# Editing a minibinder against NADH dehydrogenase assembly factor 3

The surface we are looking at runs from a loop near the target's N terminus, across short strands with exposed backbone, to a helix bearing arginines. It belongs to NADH dehydrogenase [ubiquinone] 1 alpha subcomplex assembly factor 3 from Pacificimonas, possibly one domain of the full protein, and it was covered by a 93-residue minibinder. Every structure and binding effect you will meet here was computed, and none was measured.

The target sequence: MGLQKADAPDGAKLIAGLRGDRFVADGEARAGAFLIWPDGIADVALDDIAALDERVLAPILELDPPRDVILIGSGAAMAWPNMDVLAALRERGLGPEVMDSRAAARTYNLLVAEDRAIAALILPLR

The starting binder: MKEEKFEELKEKAEKAIKEYASDDVKKLAYSVLKALADMFEMIVSSKLSKEEKEEYNSDLDFFETILKKKLPEPLFKPFKEIFDYLRELIKNN

Modelled complex:
Amino acid sequence: MGLQKADAPDGAKLIAGLRGDRFVADGEARAGAFLIWPDGIADVALDDIAALDERVLAPILELDPPRDVILIGSGAAMAWPNMDVLAALRERGLGPEVMDSRAAARTYNLLVAEDRAIAALILPLR
Amino acid sequence: MKEEKFEELKEKAEKAIKEYASDDVKKLAYSVLKALADMFEMIVSSKLSKEEKEEYNSDLDFFETILKKKLPEPLFKPFKEIFDYLRELIKNN
Repeated sequence: MGLQKADAPDGAKLIAGLRGDRFVADGEARAGAFLIWPDGIADVALDDIAALDERVLAPILELDPPRDVILIGSGAAMAWPNMDVLAALRERGLGPEVMDSRAAARTYNLLVAEDRAIAALILPLR
Repeated sequence: MKEEKFEELKEKAEKAIKEYASDDVKKLAYSVLKALADMFEMIVSSKLSKEEKEEYNSDLDFFETILKKKLPEPLFKPFKEIFDYLRELIKNN
């Protein structure tokens, strides 16, 4: 279905607003937590940032080129993931940055507009 | 209709991208245009709370600031028209 015919330009995926406590990206208000990067998006099963582990992040850990920054949007308020996960990301050289999800969404859009190798995990605002 | 007007503005922006965008801004322009289409669909499909209106207007201001800085004027102008139209739709929602 056209994988070998990618002549039409595709834009990078951006976060395009809110609907209630859900972020709008890739044509829909995302029902829960999701990963986003310029070329993709993936819903993930994560209700509480404290439960984050590397398996949730799998779609973005091996991207080529490697991400300069991994944004972690913790929801409506700043909250920390398990510190073992942050240490593991740093050991991979993946620069984790934790902030509330609104800040993460804005920072994500900014860095994509600057053509940076970035990915984000975004929890909804609840 | 709102859908016909938005599509007209989107086509105008797409034509401007093909005509005026250098390679280094083309992806950004398409990225924002896709986000604006997503916004349009959300705005017309639902009643927005005061807080949602503020967030959409803030997002539009952010996108406009980025594009004004990075795009040549002939390419920015069609996007400005979309930003203004979406602001009108939000106001009248």

The binder's helix 2 lay along the target's P9 to A16 and reached V24 to E28. Its helix 3 hydrogen-bonded to the target's backbone at G17, L18 and G20, and faced R102, R106, N109 and L110 on the target helix. A script made each candidate from the incumbent, the best design so far, against which it was then compared. Edited residues always belong to the binder, and the partners they touch belong to the target.

## E52P

We began in helix 3, where E52 hydrogen-bonded to the backbone of target G20. With proline there, the candidate was predicted to bind worse, and it found no reliable position on the target. Proline cannot make that side-chain bond and tends to disrupt helices, so either cost could have mattered.

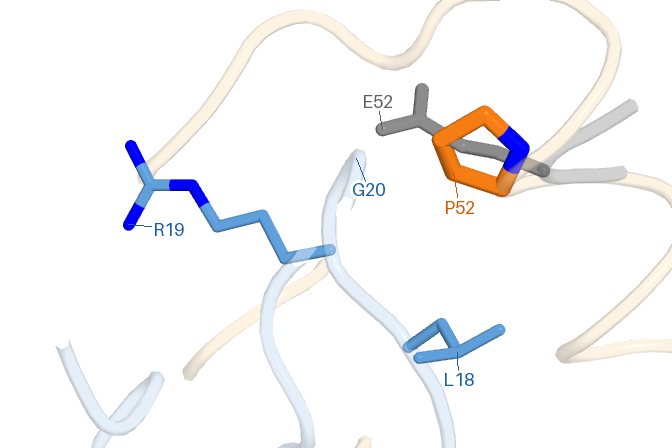
E52P beside target L18, R19 and G20, with the old side chain gray, the new one orange and target residues blue. Each close-up shows one of several predicted models, with close polar atoms joined by dashes; some don't hold up in repeat predictions, and the text doesn't count them.

## D38E/S46V/K47P/F62R

D38 bonded to the backbone of target G27, S46 bonded to R19, and F62 rested on N109 and L110, while K47 had no stable partner. The predicted effect was strongly negative, and the placement became uncertain. Putting arginine on a partly hydrophobic patch near the target's own arginines was one plausible problem among several.

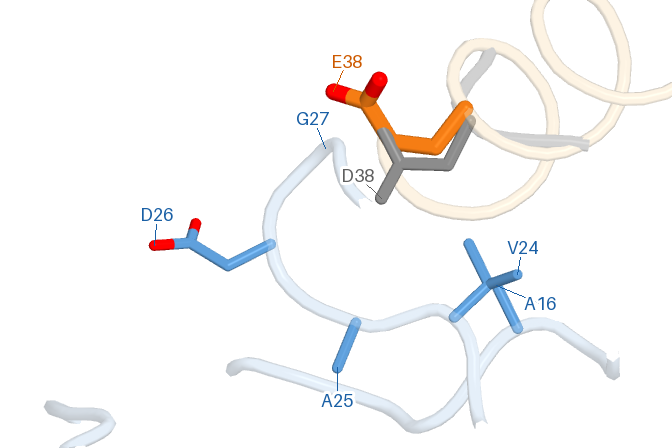
D38E near target V24, D26 and G27, with the variant laid onto the earlier design's pose.

## D38Q/E55Q/S58I/I66Y

Alongside D38 and its bond to target G27, this candidate changed E55, which lay against L18 and formed salt bridges with R102 and R106. S58 also bonded to R106, and I66 grazed A113. A much weaker binder was expected, with no dependable docking. Removing the charge opposite the arginines may have hurt, although it was not tested alone.

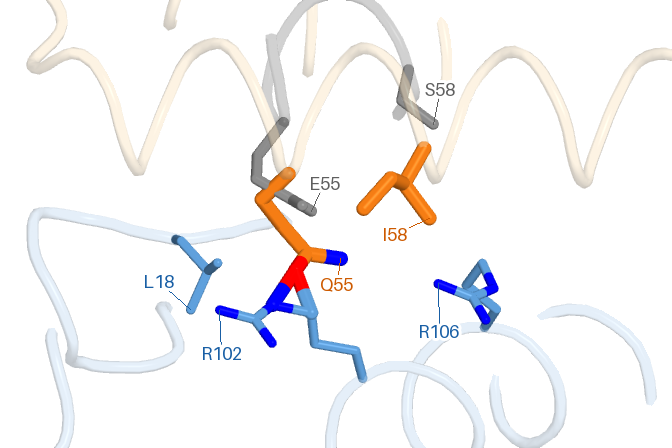
E55Q and S58I with target L18, R102 and R106.

## L28I/L48V/F63L/K70E

L28 sat against target A113, which K70 just reached. F63 brushed L14, I15 and N109, and L48 had no lasting contact. Together the edits were predicted to be highly deleterious, leaving the complex poorly defined. Those modest contacts did not explain so large a loss; perhaps the reshaped hydrophobic residues disturbed the binder's own packing.

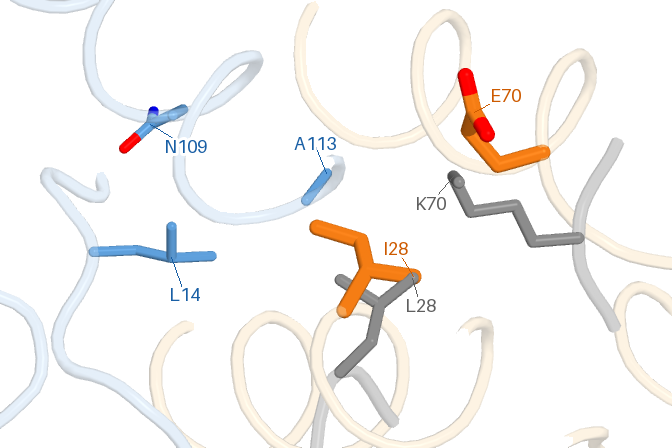
L28I and K70E with target L14, N109 and A113.

## S31E

S31 nestled against target G11, A12 and L14, bonding to the backbone of A12. The glutamate candidate was predicted to bind far worse, and no trustworthy arrangement emerged. My reading is that a long, charged side chain had too little room so close to the target loop.

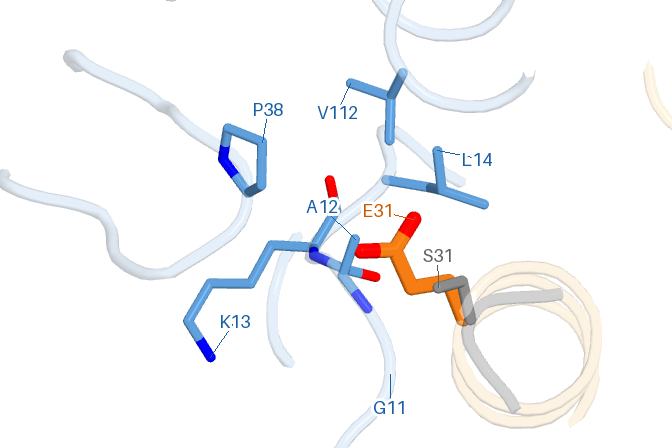
S31E near target G11, A12 and L14, with the variant laid onto the earlier design's pose.

## S31Q/K47R/E52F/S58E

Here we changed the serines that bonded to target A12 and R106, the glutamate that bonded to G20, and the unengaged K47. The predicted effect was large and negative, with the binder's position unresolved. Glutamine is about as bulky as glutamate, which fitted the idea of crowding at position 31, but the accompanying edits prevented a firm conclusion.

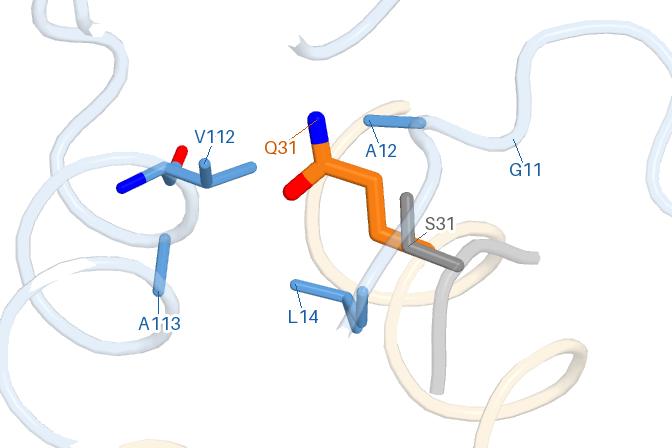
S31Q with target G11, A12, L14 and V112.

## Y30W

Y30 leaned on target P9, an aromatic ring against a proline. Tryptophan was expected to make a weaker binder. It kept P9 and also reached A8, so the contacts did not account for the decline. Notice that touching more of the target need not improve a prediction.

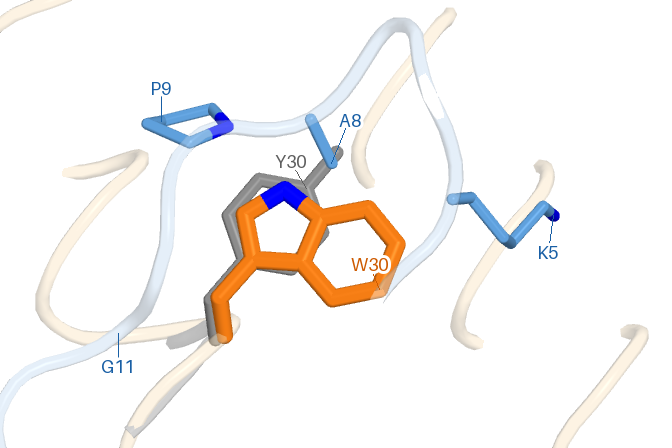
Y30W with target A8, P9 and G11.

## K26N/D38I/E52W/F62Y

K26 had no regular partner, D38 and E52 bonded to the target backbone at G27 and G20, and F62 covered N109 and L110. This combination was predicted to be severely deleterious and yielded no convincing complex. Isoleucine and tryptophan could hardly have reproduced the acids' hydrogen bonds, though their share of the loss was unknown.

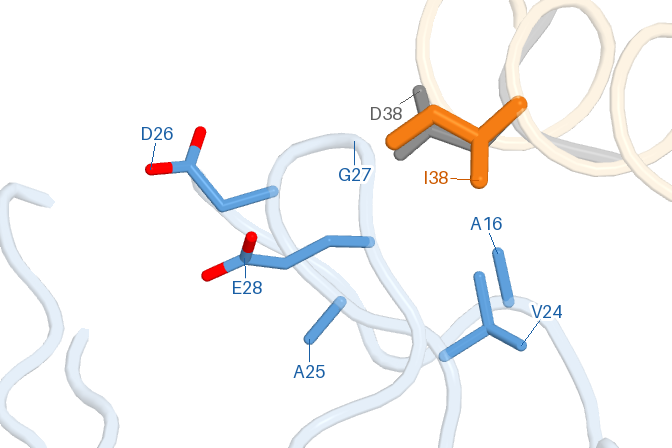
D38I near target V24, D26 and G27, with the variant laid onto the earlier design's pose.

## S58F

S58, in helix 3, made a hydrogen bond to target R106. With phenylalanine in its place, the candidate was predicted to bind far better, and it became the incumbent. The ring now lay against R106. Arginine offers a long aliphatic stem and a flat, charged head, both good partners for an aromatic face, and that packing was probably worth more than the serine's bond.

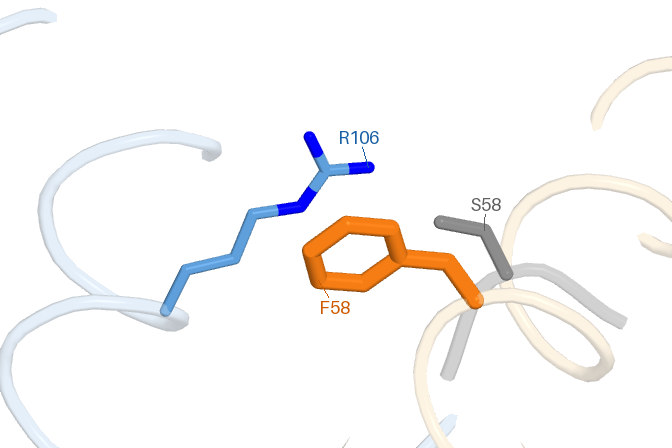
S58F with target R106.

## F62L

With S58F carried forward, we turned to F62, one helical turn along, resting on target N109 and L110. Leucine had a strongly negative predicted effect. It only skimmed R106 and N109. Elsewhere, binder F63 left target A16 for N109, I66 settled on A113, and D38 lost its packing against G27. In these surroundings, the smaller side chain apparently failed to fill the patch, and the interface shifted.

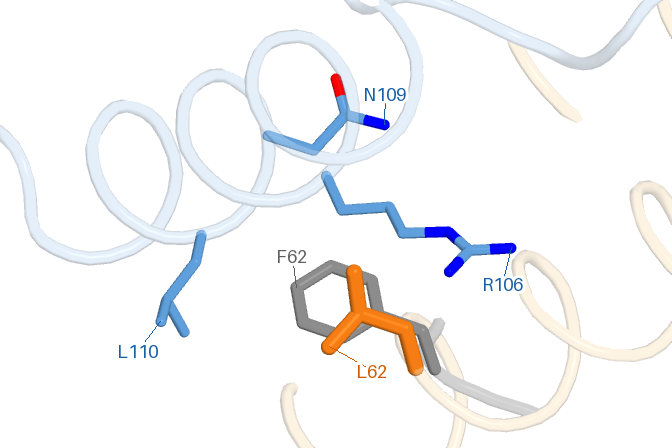
F62L with target R106, N109 and L110.

## Y30E/K34N/F62L/L75D

In the incumbent, Y30 lightly touched target G11, K34 formed a salt bridge with D26, and F62 lay on N109 and L110. L75, in helix 4, had no persistent target contact. The candidate was expected to be a far weaker binder and could not be placed reliably. F62L had already been costly in this background, so we learned little about the other edits.

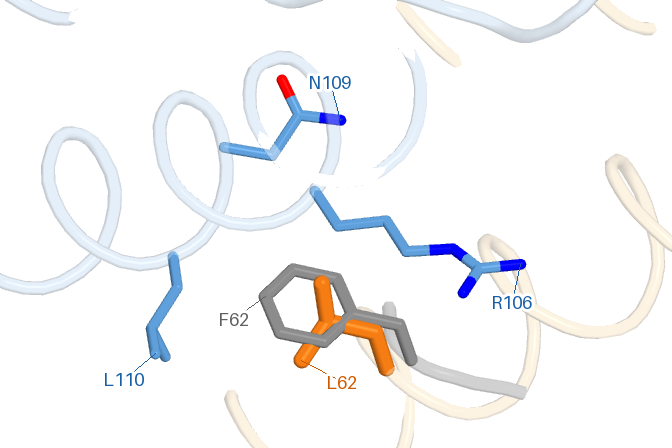
F62L with target R106, N109 and L110.

## K27R/Y56Q/D59N/F63L

K27 lay against target A12, Y56 against G17, and F63 against L14 and A16, while D59 bonded to the backbone of G17. Binding was predicted to be much worse. R27 added a salt bridge to target D39 and Q56 bonded to the backbone of L18, but N59 only grazed A16 and G17, and L63 lost steady contact. Binder D38, M42 and E52 also lost packing. Removing the aromatic rings may have loosened the fit along the strand.

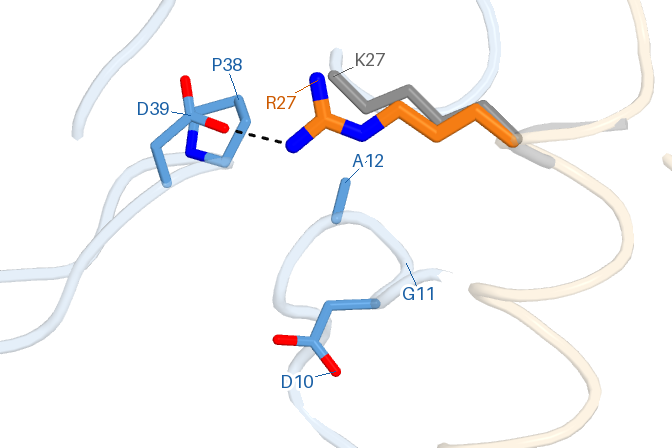
K27R with target A12, P38 and D39.

## E55D

E55 lay across target G17 and L18 and paired with R102 and R106. Shortening it by one methylene was predicted to be highly deleterious. Aspartate kept the salt bridges but lost the packing, and binder D38, M42 and E52 lost contacts as well. So charge alone seemed insufficient: glutamate's length probably let it touch the strand while reaching the arginines.

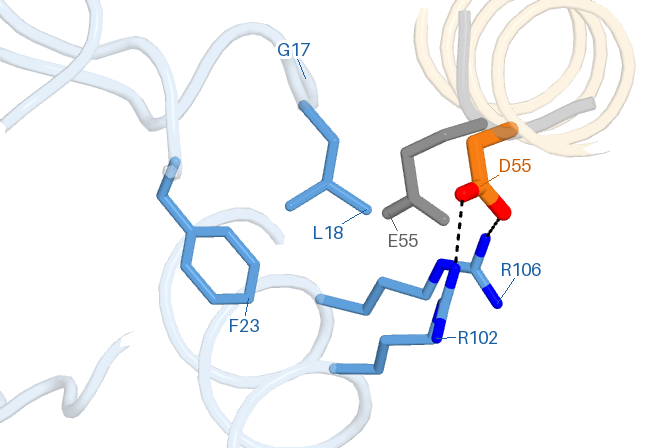
E55D with target G17, L18, R102 and R106.

## K27A/V32E/A35R/F62L

K27 contacted target A12, A35 sat on L14, V32 just reached L14, and F62 covered N109 and L110. The predicted effect was heavily negative, and no credible docking remained. Large, charged side chains beside the target's leucine could have added to the cost of F62L, but we could not separate them.

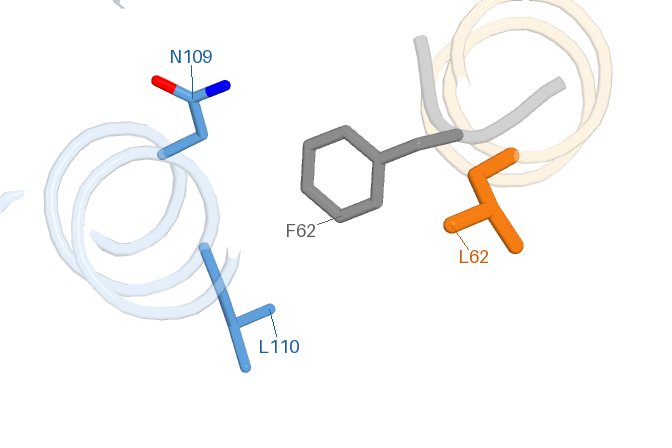
F62L near target N109 and L110, with the variant laid onto the earlier design's pose.

## K26I

K26, in helix 2, had no consistent target partner. The isoleucine candidate was predicted to bind worse. The new side chain made only glancing contact with target P9, while binder D24 came close to target D115. Repulsion between those acids may have contributed.

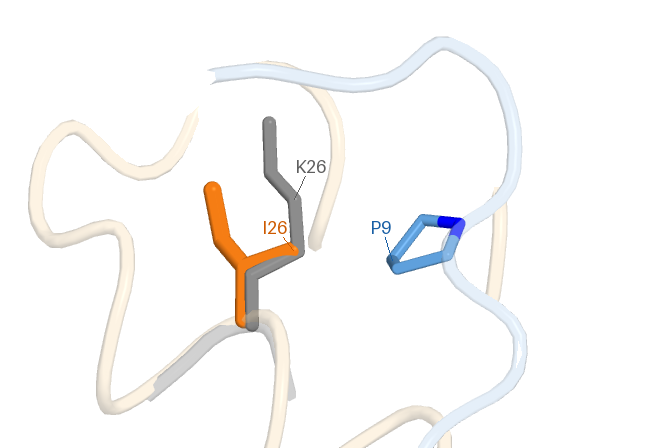
K26I with target P9.

## S31G/M42Y/D59N/F62L

S31 fitted against target G11, A12 and L14, bonding to A12, and M42 rested on V24 and E28. D59 bonded to the backbone of G17, and F62 lay on N109 and L110. The set was predicted to be beneficial, and this candidate became the incumbent.

G31 barely met the target loop, but binder K27 gained a backbone-to-backbone hydrogen bond with A12 and a salt bridge with D39. Y42 lay against target R19, and N59 bonded to N109 and the backbone of I15 and A16. L62 now packed on N109 and L110, although binder A35, D38 and E52 each lost some packing.

Glycine may have let the loop approach, and asparagine, unlike aspartate, can donate hydrogen bonds. No single edit could take the credit. Remember that F62L and D59N had both appeared in losing candidates, so their value probably depended on their neighbours.

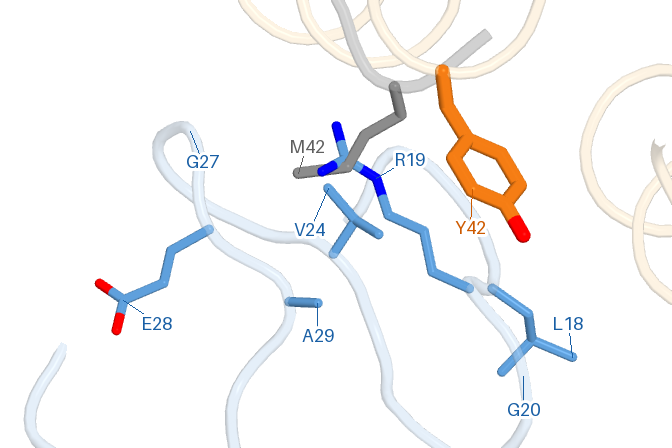
M42Y with target R19, V24 and E28.

## K27R

In the new incumbent, K27 lay against target G11 and A12, bonded to A12 through its backbone, and paired with D39. Arginine was predicted to be roughly neutral, and the incumbent stayed. It retained the backbone bond and salt bridge, trading the packing for a bond to the backbone of target P38. Either basic residue apparently served.

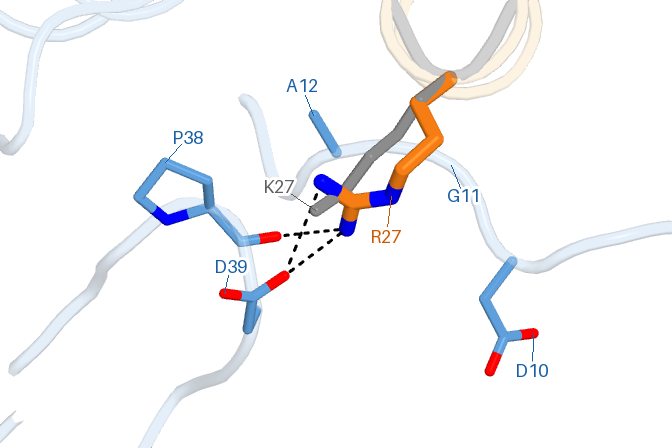
K27R with target G11, A12, P38 and D39.

## K34N

K34 now rested against target D26 without its earlier salt bridge. The asparagine candidate was expected to bind about as well, and it was not adopted. N34 only brushed target G11, suggesting that the lysine's contact had contributed little in this design.

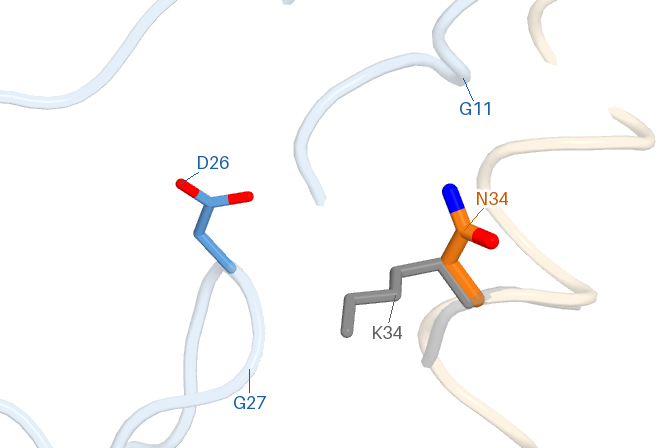
K34N with target G11, D26 and G27.

## E51A

E51, in helix 3, formed a salt bridge with target R102. With alanine, a much weaker binder was expected. A51 had no stable contact, binder E54 also lost its bridge to R102, and D38 lost its contacts with R19 and V24. The acid probably helped seat the binder well beyond its own position.

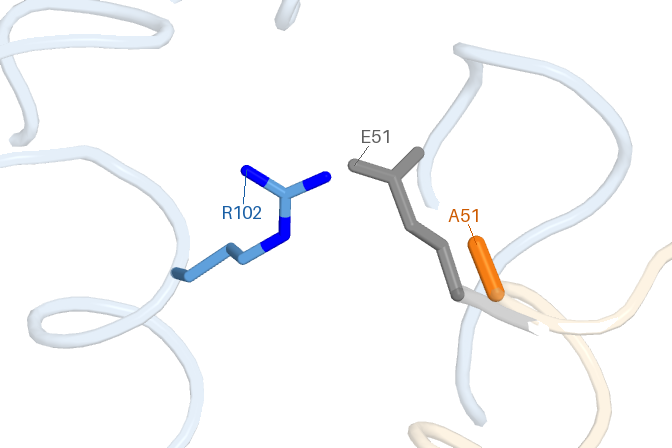
E51A with target R102.

## The design with S31G/M42Y/S58F/D59N/F62L

The best design overall combined S58F with S31G/M42Y/D59N/F62L. It was predicted to bind far better than the start, with a confidently modelled interface.

Its sequence: MKEEKFEELKEKAEKAIKEYASDDVKKLAYGVLKALADMFEYIVSSKLSKEEKEEYNFNLDLFETILKKKLPEPLFKPFKEIFDYLRELIKNN

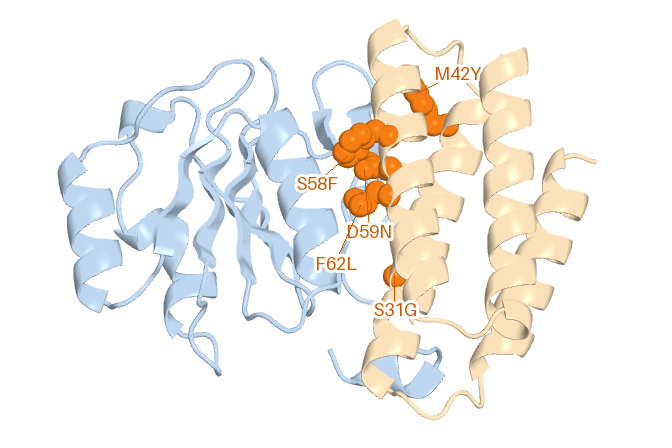
The whole final complex, with the target pale blue, the binder pale orange and side chains that differ from the start as orange spheres.

So what did this target want? The predictions most clearly favored acids and an aromatic ring around its arginines: binder E51 facing R102, a full-length glutamate at 55 reaching R102 and R106, and phenylalanine at 58 against R106.

Along the target's strand and adjoining turn, the favored design offered backbone hydrogen bonds from E52, Y56 and N59, with Y42 against R19. Position 62 carried a hydrophobic side chain over target N109 and L110, with leucine favored only alongside its companion edits. At the N-terminal loop, the predictions favored a small residue at binder position 31 and lysine or arginine at 27 facing target D39, while position 34 tolerated asparagine.

They argued against glutamate at 31, proline at 52, alanine at 51 and aspartate at 55. They also disfavored tryptophan at 30 and isoleucine at 26, even though each added a little contact with the target.